The surface this binder covers belongs to the DUF3558 domain-containing protein from Nocardia. Strands supply Trp76, Ile78, Thr89 and Tyr91, and a nearby loop adds Ile68 and Gln73. Around them sit charged residues: Glu65, Arg82, Lys103, Glu104, Arg132 and Glu147. A second greasy area, with Ala127 and Leu131, lies on a helix. The binder is a 63-residue minibinder with three helices. Every structure and every binding effect described here is computed, and none has been measured.

Target sequence: MRRYGAAAVVCAAMGLAGCSSTITGVPAPASTTDFKAATALLWDPCKKISDDLVAGLGLDVSSKEHGIGGIDQSQWKICSWRGRDYSLTVYTTIHTVGEFERKEGNIDFADVAIAGRSGRQYRVAGASKDLRCDVVFPTRMGAVQLEVGSSLIPDNPPDPCPILVRDGETLVPVFPK

Starting binder sequence: MKEKLEELKKLYKEGKMDPSEFRFAIEMFKSVNKEKNEEIKEKKKRLLNKILKTLKFIKKFKN

The two are predicted to dock like this:
Amino acid sequence: MRRYGAAAVVCAAMGLAGCSSTITGVPAPASTTDFKAATALLWDPCKKISDDLVAGLGLDVSSKEHGIGGIDQSQWKICSWRGRDYSLTVYTTIHTVGEFERKEGNIDFADVAIAGRSGRQYRVAGASKDLRCDVVFPTRMGAVQLEVGSSLIPDNPPDPCPILVRDGETLVPVFPK
Amino acid sequence: MKEKLEELKKLYKEGKMDPSEFRFAIEMFKSVNKEKNEEIKEKKKRLLNKILKTLKFIKKFKN
């Protein structure tokens, strides 16, 4: 005949009610304003990658371009540079590595380590397959994508993947975690 | 060719085109336009047409 007081149950219920209120706070659906705020928080490769670093790779610092053709894209920050034989682009995005792997047209995924950081190397199917190489690295905000594109002059352009790995040894250490 | 470029820009602005595919297409348009050697220019035009033909304009990441 030992009964324990309902007072202990009441204290536990009050604690659960507080936690339940926090847990039931359903996030609002994604909206244009939510994407704008998330985009603003992305690491900006144009601001964070120094001109000295780029010049050290033999790229033309004066070719630095924010966005693509001066056009910004929600969920992305993009910076590119041109060299004689190739172009190099760094993309920051809220999209995840898993999303890159599920995207139609991304093929030939392989594990790669650049400057000790694990990433996923891939090609884009189609006529450009041998003309571009991409590596994507996971970040807290989503992913960072490093891309090298061949300049298509001369007739036998160099393989872009060895170029990406070479330049990545310098670039990848500055990428966000 | 120019009409296609404007279509790609519209799709990109609307978030309906992968940025890296758009970037590569833009660089190809620029490379063709700047090429002065007619034989090389025609090779680049043929490559650009193949890229555009196989480019999937309604590609997006799955949520």

Each variant below is compared with the best design so far, which at first is the starting binder.

## Variant 1: positions 23 and 61

Problem: The changes are arginine 23 to histidine and phenylalanine 61 to glycine. Arg23, on helix 2, lies along the target's Ile68 and Thr89 and hydrogen-bonds to Ser87 and Thr89. Phe61, near the tail, sits among Trp76, His95, Glu99, Phe100 and Lys103. Is this variant worth pursuing for binding?

Solution: No, it is predicted to bind worse, so neither change is kept. His23 still reaches Ile68 and Thr89 and hydrogen-bonds to Thr89 and Tyr91, but Gly61 touches nothing. Glycine has no side chain to fill the space, which probably contributes, though the pair was never separated.

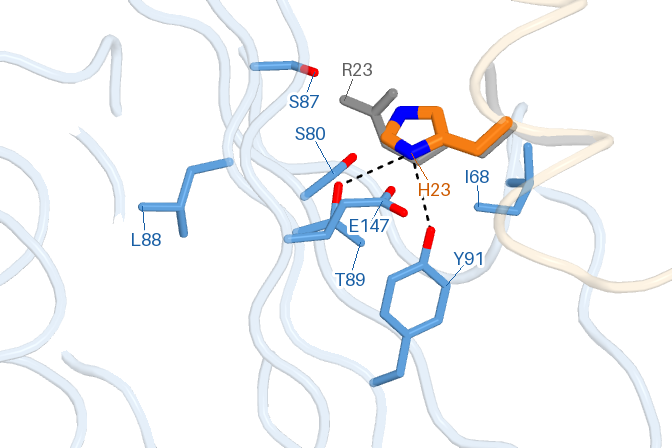
Arginine 23 to histidine, with the old side chain gray, the new one orange and target residues including Ile68, Thr89 and Tyr91 blue. The close-ups each come from a single predicted structure, whose polar contacts are dashed; the text goes by what most predictions agree on, which may be fewer bonds.

## Variant 2: positions 19 and 63

Problem: The changes are proline 19 to isoleucine and asparagine 63 to aspartate. Pro19, at the start of helix 2, rests against the target's Trp76 and Tyr91; Asn63 makes no contact. Does this variant sacrifice binding strength?

Solution: Yes, some predicted strength is sacrificed, and the best design stays as it was. Ile19 reaches Ile68, Gln73, Trp76 and Ile78 but leaves Tyr91, while the binder's Tyr12 lets go of Ile68 and Ile71. The bulkier isoleucine may be crowding its neighbor. Asp63 still touches nothing.

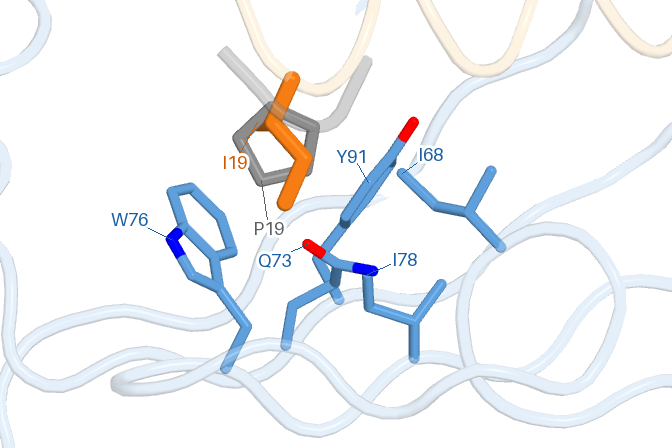
Proline 19 to isoleucine, near the target's Ile68, Gln73, Trp76, Ile78 and Tyr91.

## Variant 3: positions 54, 61 and 63

Problem: The changes are threonine 54 to arginine, phenylalanine 61 to tyrosine and asparagine 63 to serine. Thr54, on helix 3, only grazes the target's Gly126 and Ala127. Phe61 holds its cluster around Trp76 and Lys103, and Asn63 is free. Does the variant lose or gain affinity relative to the best design so far?

Solution: Neither; predicted affinity is about the same, and the changes are not carried forward. Arg54 rests on Ala125 and hydrogen-bonds to its backbone. Tyr61 keeps Trp76, His95 and Lys103 but gives up Glu99 and Phe100. Tyrosine is still a large aromatic ring, which may be why little changes.

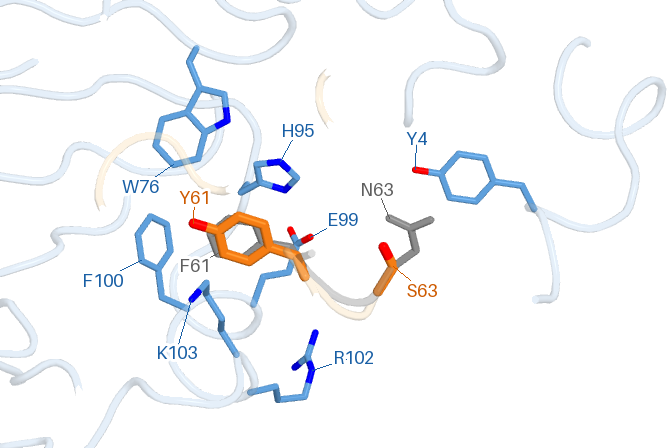
Phenylalanine 61 to tyrosine and asparagine 63 to serine, with the target's Trp76, His95, Phe100 and Lys103 among the residues drawn.

## Variant 4: positions 20 and 61

Problem: The changes are serine 20 to arginine and, again, phenylalanine 61 to tyrosine. Ser20, on helix 2, lies against the target's Tyr91 and hydrogen-bonds to Arg132 through both backbone and side chain. Is this variant worth pursuing for binding?

Solution: No, it is predicted to bind much worse and is dropped. Arg20 gains Phe100 and a hydrogen bond to Tyr122, but only its backbone still bonds to Arg132. Elsewhere, Lys43 loses its salt bridge with Asp155 and Leu47 leaves Leu131. Placing a positive charge near the target's Arg132 is a likely problem, though Tyr61 changed too.

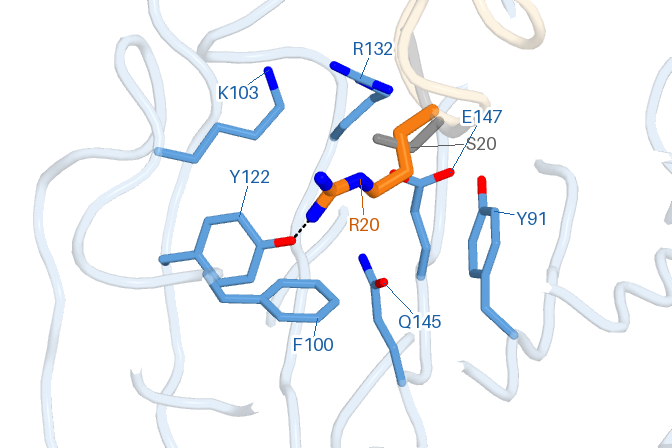
Serine 20 to arginine, near the target's Tyr91, Phe100, Tyr122 and Arg132.

## Variant 5: positions 12, 23 and 61

Problem: The changes are tyrosine 12 to histidine, arginine 23 to leucine and phenylalanine 61 to serine. Tyr12, on helix 1, covers the target's Ile68, Ile71 and Gln73, with a backbone hydrogen bond to Gln73. Arg23 and Phe61 hold the contacts described in variant 1. Does this variant sacrifice binding strength?

Solution: Yes, a large amount by prediction, so the best design is unchanged. His12 retains only a hydrogen bond to Gln73, Leu23 keeps Ile68 and Thr89 without any hydrogen bond, and Ser61 touches nothing. Leucine cannot replace arginine's polar bonds, a plausible part of a loss shared by three changes.

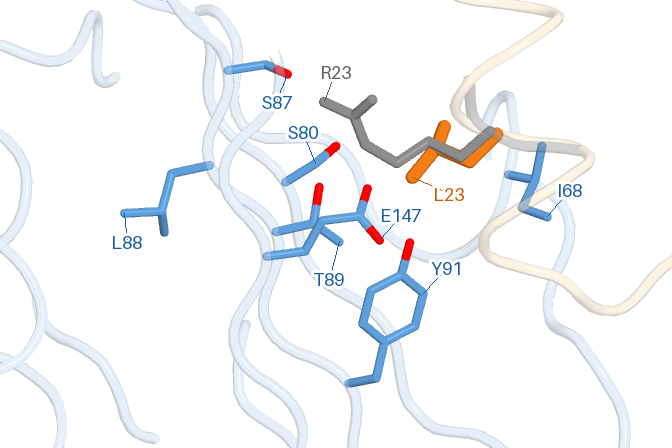
Arginine 23 to leucine, near the target's Ile68, Ser87, Thr89 and Tyr91.

## Variant 6: positions 47 and 50

Problem: The changes are leucine 47 to lysine and lysine 50 to arginine. On helix 3, Leu47 lies against the target's Leu131, and Lys50 just brushes Ala127. Does the variant lose or gain affinity relative to the best design so far?

Solution: It loses predicted affinity, and neither change is kept. Lys47 and Arg50 both end up without a steady contact. A charged lysine is probably a poor partner for greasy Leu131, although the two changes came together.

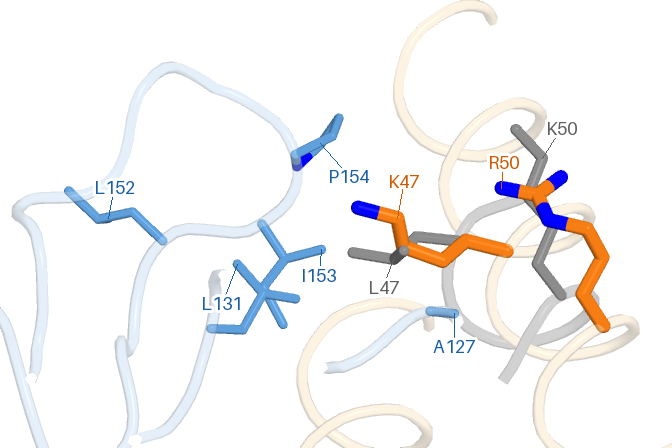
Leucine 47 to lysine and lysine 50 to arginine, near the target's Ala127, Leu131 and Ile153.

## Variant 7: positions 13 and 21

Problem: The changes are lysine 13 to arginine and glutamate 21 to tyrosine. Lys13, on helix 1, rests on the target's Ile71. Glu21, on helix 2, hovers near Lys103, Val124 and Arg132 without a firm hold. Is this variant worth pursuing for binding?

Solution: Not for binding; the prediction is about the same, and the changes are set aside. Arg13 stays on Ile71. Tyr21 settles on Lys103 and Val124 and hydrogen-bonds to Asn106, while Leu47 loses Leu131. Tyrosine adds contact but removes a negative charge near two positive residues, so gains and losses may cancel.

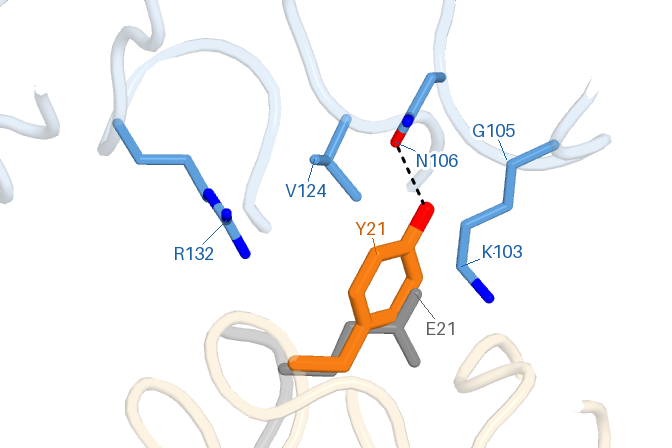
Glutamate 21 to tyrosine, near the target's Lys103, Asn106, Val124 and Arg132.

## Variant 8: positions 15 and 61

Problem: The changes are glycine 15 to asparagine and phenylalanine 61 to tyrosine. Gly15, in the loop after helix 1, skims the target's Gln73; Phe61 holds its usual cluster. Does this variant sacrifice binding strength?

Solution: No, predicted strength is roughly preserved, but the best design stays as it was. Asn15 now lies against Gln73 and Tyr12 adds Asp72, while Tyr61 has no steady contact. The new contacts near Gln73 may offset those lost at the tail.

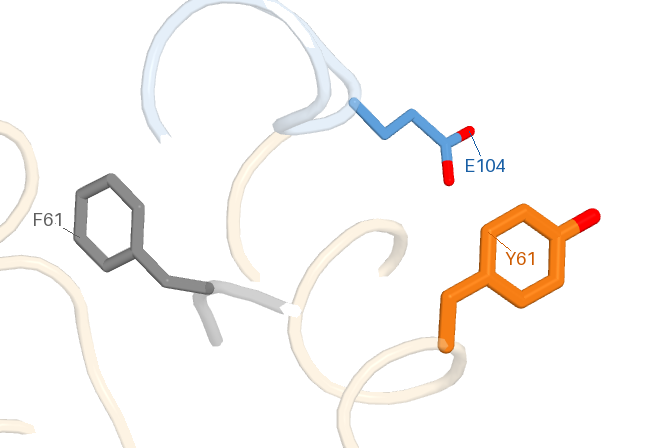
Phenylalanine 61 to tyrosine, with the old binder laid onto the new pose and the target's Glu104 drawn.

## Variant 9: positions 12, 22 and 44

Problem: The changes are tyrosine 12 to isoleucine, phenylalanine 22 to tyrosine and lysine 44 to leucine. Tyr12 covers the target's Ile68, Ile71 and Gln73; Phe22, on helix 2, sits on Ile68; Lys44, on helix 3, lies along Ile153. Does the variant lose or gain affinity relative to the best design so far?

Solution: It loses a great deal of predicted affinity and is dropped. Ile12 keeps the two isoleucines and its backbone bond to Gln73, Tyr22 hardly meets Ile68, and Leu44 moves to Pro154. Pro19 also leaves Tyr91, and Ser20 loses its backbone bond to Arg132. These shifts fit a loss, but do not show which change causes it.

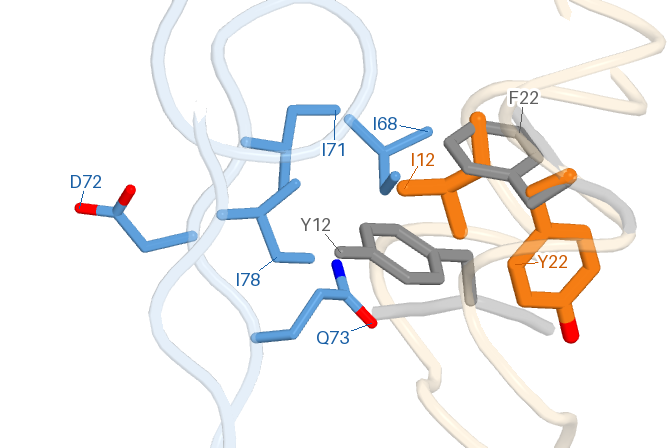
Tyrosine 12 to isoleucine and phenylalanine 22 to tyrosine, near the target's Ile68, Ile71 and Gln73.

## Variant 10: positions 19, 23 and 47

Problem: The changes are proline 19 to phenylalanine, arginine 23 to serine and leucine 47 to glutamate. Pro19 touches the target's Trp76 and Tyr91, Arg23 holds Ile68, Ser87 and Thr89, and Leu47 covers Leu131. Is this variant worth pursuing for binding?

Solution: No, it is predicted to bind worse, so all three changes are left behind. Phe19 spreads over Ile68, Gln73, Trp76, Ile78 and Tyr91, Ser23 keeps Ile68 and bonds to Tyr91, and Glu47 touches nothing. The whole binder also shifts on the surface. Large Phe19 may help force that move, but the cause is not isolated.

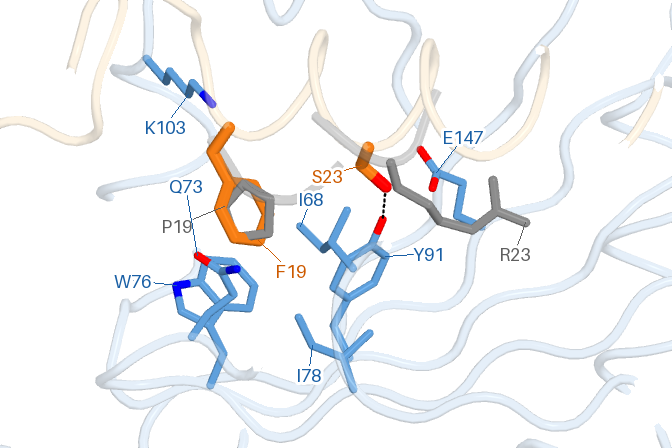
Proline 19 to phenylalanine and arginine 23 to serine, near the target's Ile68, Trp76, Ile78 and Tyr91.

## Variant 11: positions 21 and 22

Problem: The changes are glutamate 21 to aspartate and phenylalanine 22 to tyrosine. Glu21 hovers near the target's Lys103, Val124 and Arg132; Phe22 sits on Ile68. Does this variant sacrifice binding strength?

Solution: No, predicted strength improves, and both changes are carried forward. Asp21 forms salt bridges with Lys103 and Arg132, and Tyr22 remains on Ile68. Leu47 does lose Leu131. The opposite charges now paired at position 21 are a likely source of the gain, with Tyr22's share unknown.

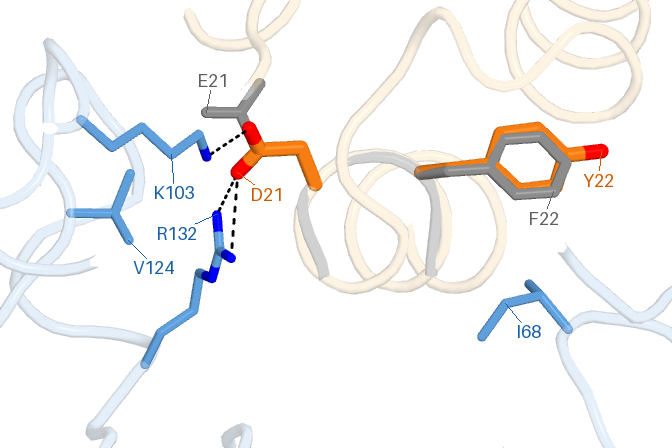
Glutamate 21 to aspartate and phenylalanine 22 to tyrosine, near the target's Ile68, Lys103 and Arg132.

## Variant 12: positions 18, 23 and 61

Problem: The changes are aspartate 18 to threonine, arginine 23 to histidine and phenylalanine 61 to serine. In the new best design, Asp18 pairs with the target's Lys103. Arg23 now bridges to Glu65 and bonds to Ser80 and Thr89, besides lying on Ile68 and Thr89. Phe61 keeps its cluster. Does the variant lose or gain affinity relative to the best design so far?

Solution: It loses predicted affinity, and the changes are not kept. Thr18 still touches Lys103 but without a charge, His23 loses Glu65 and Ser80, and Ser61 bonds only to Glu104. Ser20 gives up Tyr91 and Arg132 for Gln145. Losing two charge pairings probably matters, though the three changes are entangled.

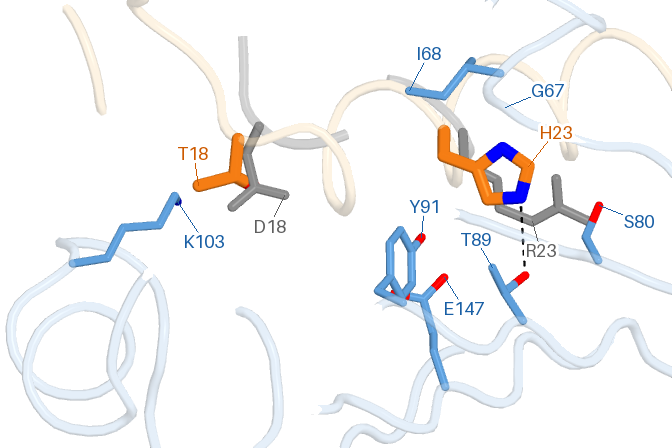
Arginine 23 to histidine and aspartate 18 to threonine, near the target's Ile68, Thr89, Tyr91 and Lys103.

## Variant 13: positions 16 and 59

Problem: The changes are lysine 16 to arginine and lysine 59 to tyrosine. Lys16, in the loop between helices 1 and 2, touches nothing; Lys59, late in helix 3, skirts the target's Lys103 and Glu104. Is this variant worth pursuing for binding?

Solution: Yes, it is predicted to bind better, and both changes join the best design. Tyr59 hydrogen-bonds to Lys103, Lys50 settles on Ala127, and Arg16 remains free. Asp18 loses its salt bridge and Phe61 leaves Trp76. Replacing a positive side chain beside Lys103 with a neutral one probably helps.

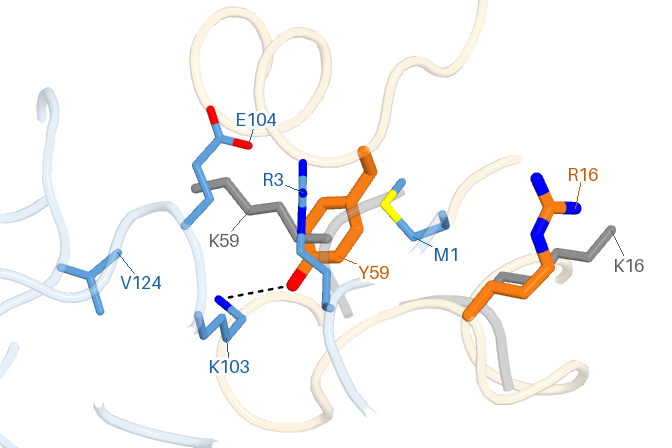
Lysine 59 to tyrosine and lysine 16 to arginine, with the target's Lys103, Glu104 and Val124 among the residues drawn.

## Variant 14: positions 12, 16 and 28

Problem: The changes are tyrosine 12 to leucine, arginine 16 back to lysine and methionine 28 to phenylalanine. Tyr12 covers the target's Ile68, Ile71, Asp72 and Gln73, with hydrogen bonds to Ile71 and Gln73. Arg16 is free, and Met28, on helix 2, meets Leu152. Does this variant sacrifice binding strength?

Solution: No, predicted strength improves, and all three changes are carried forward. Phe28 moves onto Leu131, Phe24 adds Gly149, and Ile51 adds Ala127. Leu12 keeps only Gln73, so its own contacts do not explain the gain. Phe28's greasy ring against Leu131 is a likelier contributor.

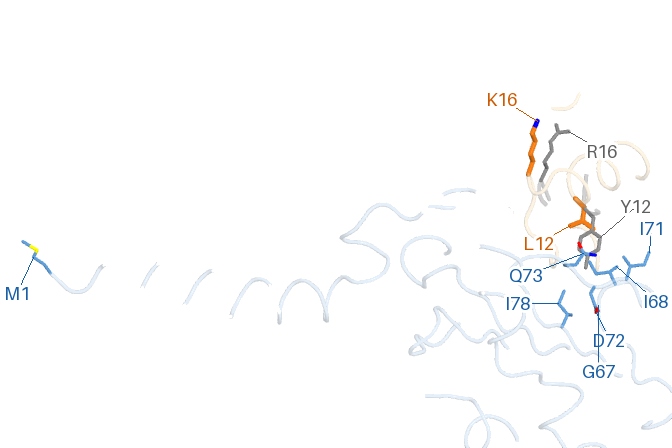
Tyrosine 12 to leucine and arginine 16 to lysine, near the target's Ile68, Ile71, Asp72 and Gln73.

## Variant 15: positions 54 and 62

Problem: The changes are threonine 54 to aspartate and lysine 62 to phenylalanine. Thr54 now rests on the target's Ala125 and Gly126, while Lys62, near the tail, is free. Does the variant lose or gain affinity relative to the best design so far?

Solution: It loses predicted affinity, and the best design stands. Asp54 bonds to the backbone of Ala127, and Phe62 finds Trp76 and His95. Yet Tyr59 loses its bond to Lys103 and Lys60 its salt bridge with Glu104. Those lost polar links may outweigh the added ring.

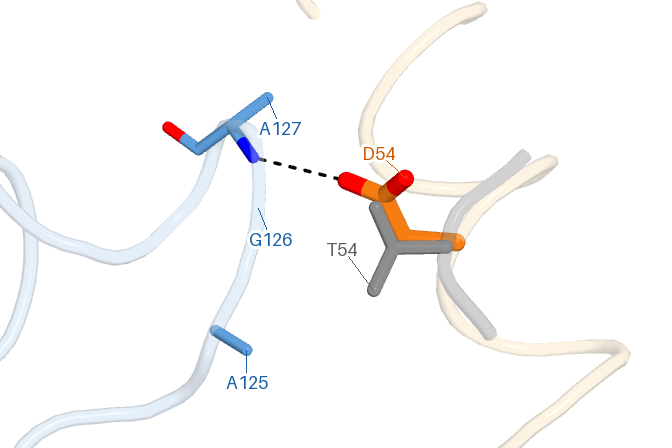
Threonine 54 to aspartate, near the target's Ala125, Gly126 and Ala127.

## Variant 16: positions 23, 62 and 63

Problem: The changes are arginine 23 to histidine, lysine 62 to phenylalanine and asparagine 63 to glutamine. Arg23 lies on the target's Ile68 and Thr89, bonds to Thr89 and Tyr91, and bridges to Glu147. Lys62 and Asn63 are free. Is this variant worth pursuing for binding?

Solution: No, it is predicted to bind worse and is set aside. His23 keeps Ile68, Thr89 and the Tyr91 bond but loses the salt bridge. Phe62 gathers Trp76, His95, Glu99 and Lys103, and Gln63 stays free. The missing charge pairing with Glu147 is a plausible cause, not an isolated one.

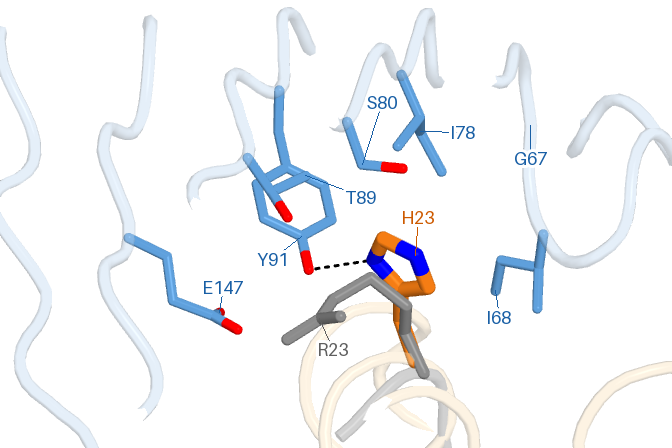
Arginine 23 to histidine, near the target's Ile68, Thr89, Tyr91 and Glu147.

## Variant 17: positions 58 and 63

Problem: The changes are isoleucine 58 to methionine and asparagine 63 to glutamine. Ile58, on helix 3, lies against the target's Glu104 and Gly105; Asn63 is free. Does this variant sacrifice binding strength?

Solution: Yes, predicted strength is sacrificed, and neither change is kept. Met58 and Gln63 make no steady contact. Tyr59 and Lys60 also lose their links to Lys103 and Glu104, although Phe61 regains Trp76 and His95. Flexible methionine may hold this spot less well than isoleucine.

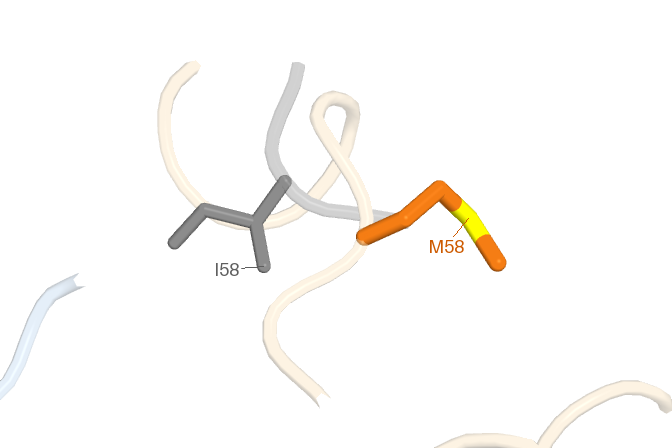
Isoleucine 58 to methionine, with the old binder laid onto the new pose and no target residue close enough to be drawn.

## Variant 18: positions 43 and 44

Problem: The changes are lysine 43 to tryptophan and lysine 44 to phenylalanine. Both lysines, early in helix 3, lie loosely near the target's Ser151, Ile153, Pro154 and Asp155. Does the variant lose or gain affinity relative to the best design so far?

Solution: It loses a great deal of predicted affinity and is dropped. Trp43 meets Pro154, and Phe44 meets Leu152 and Pro154. Meanwhile Ser20 loses its backbone bond to Arg132, Thr54 leaves Ala125, and Tyr59 loses Lys103. Two bulky rings here may disturb better contacts elsewhere.

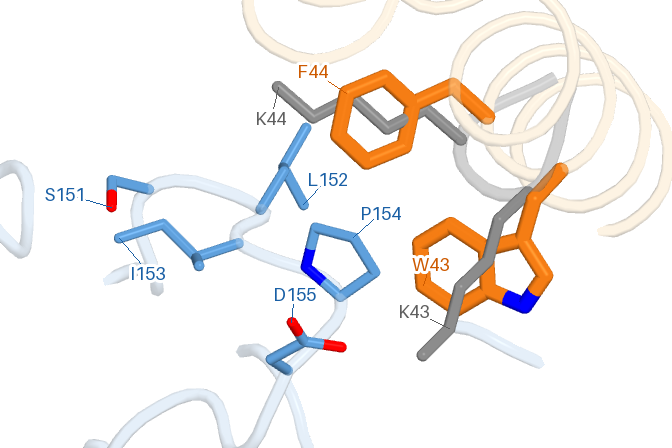
Lysine 44 to phenylalanine and lysine 43 to tryptophan, near the target's Leu152, Ile153, Pro154 and Asp155.

## Variant 19: positions 24 and 43

Problem: The changes are phenylalanine 24 to asparagine and lysine 43 to tyrosine. Phe24, on helix 2, covers the target's Leu131, Arg132 and Gly149; Lys43 sits loosely near Pro154 and Asp155. Is this variant worth pursuing for binding?

Solution: Not for binding; the prediction is about the same, so the best design remains. Asn24 stays on Arg132 and hydrogen-bonds to Glu147, while Tyr43 touches nothing steadily. The new polar bond may make up for the lost greasy contact.

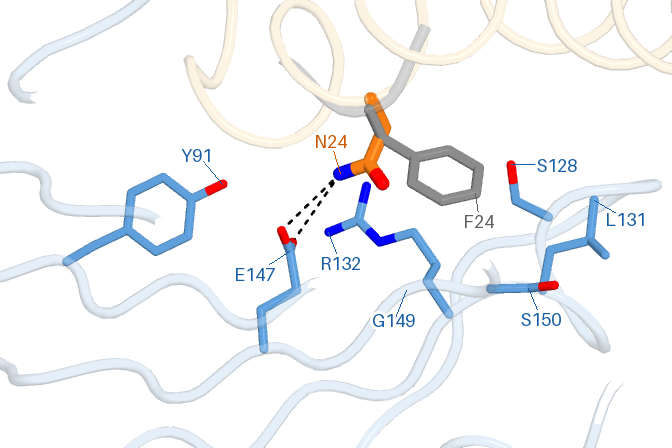
Phenylalanine 24 to asparagine, near the target's Leu131, Arg132, Glu147 and Gly149.

## The overall best

The best design overall is the one reached at variant 14. It differs from the start by Leu12, Asp21, Tyr22, Phe28 and Tyr59, and is predicted to bind far better, with a confidently modelled interface.

Final binder sequence: MKEKLEELKKLLKEGKMDPSDYRFAIEFFKSVNKEKNEEIKEKKKRLLNKILKTLKFIYKFKN

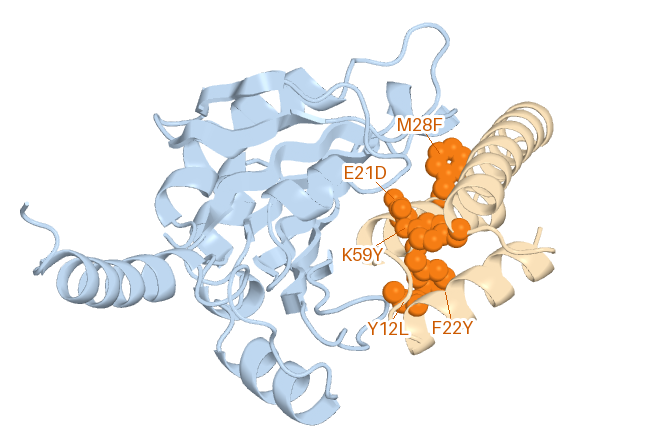
The whole final complex, with the target pale blue, the binder pale orange and the side chains that differ from the start shown as orange spheres.

## What this target wants from a binder

The predictions favor a helix 2 that matches the target's charges. Position 21 does best as aspartate, facing Lys103 and Arg132. Position 23 favors arginine, which combines contact with Ile68 and Thr89 with polar bonds and a salt bridge; every variant with histidine, leucine or serine there fares worse, always alongside other changes. Position 20 favors small serine beside Arg132, and position 19 compact proline over larger isoleucine or phenylalanine.

Greasy side chains suit the area around Leu131. Phenylalanine at 28 arrives with a gain, and polar replacements for Leu47 accompany losses, though the design also improves once while Leu47 is out of contact. Position 24 seems to tolerate asparagine. At position 12, leucine appears in a winning combination, and histidine and isoleucine in losing ones.

Near the tail, tyrosine at 59 and isoleucine at 58 look favorable by Lys103 and Glu104. Position 61 seems to want an aromatic ring: glycine and serine appear only in weaker variants, while tyrosine holds even twice and falls once beside Arg20.

What to avoid, by prediction, is extra positive charge near Arg132, bulk at position 19, and paired large rings at 43 and 44. New contacts alone are no guarantee, since Phe62 gains several in variants that still fare worse. Because changes always came in groups, each lesson remains an inference.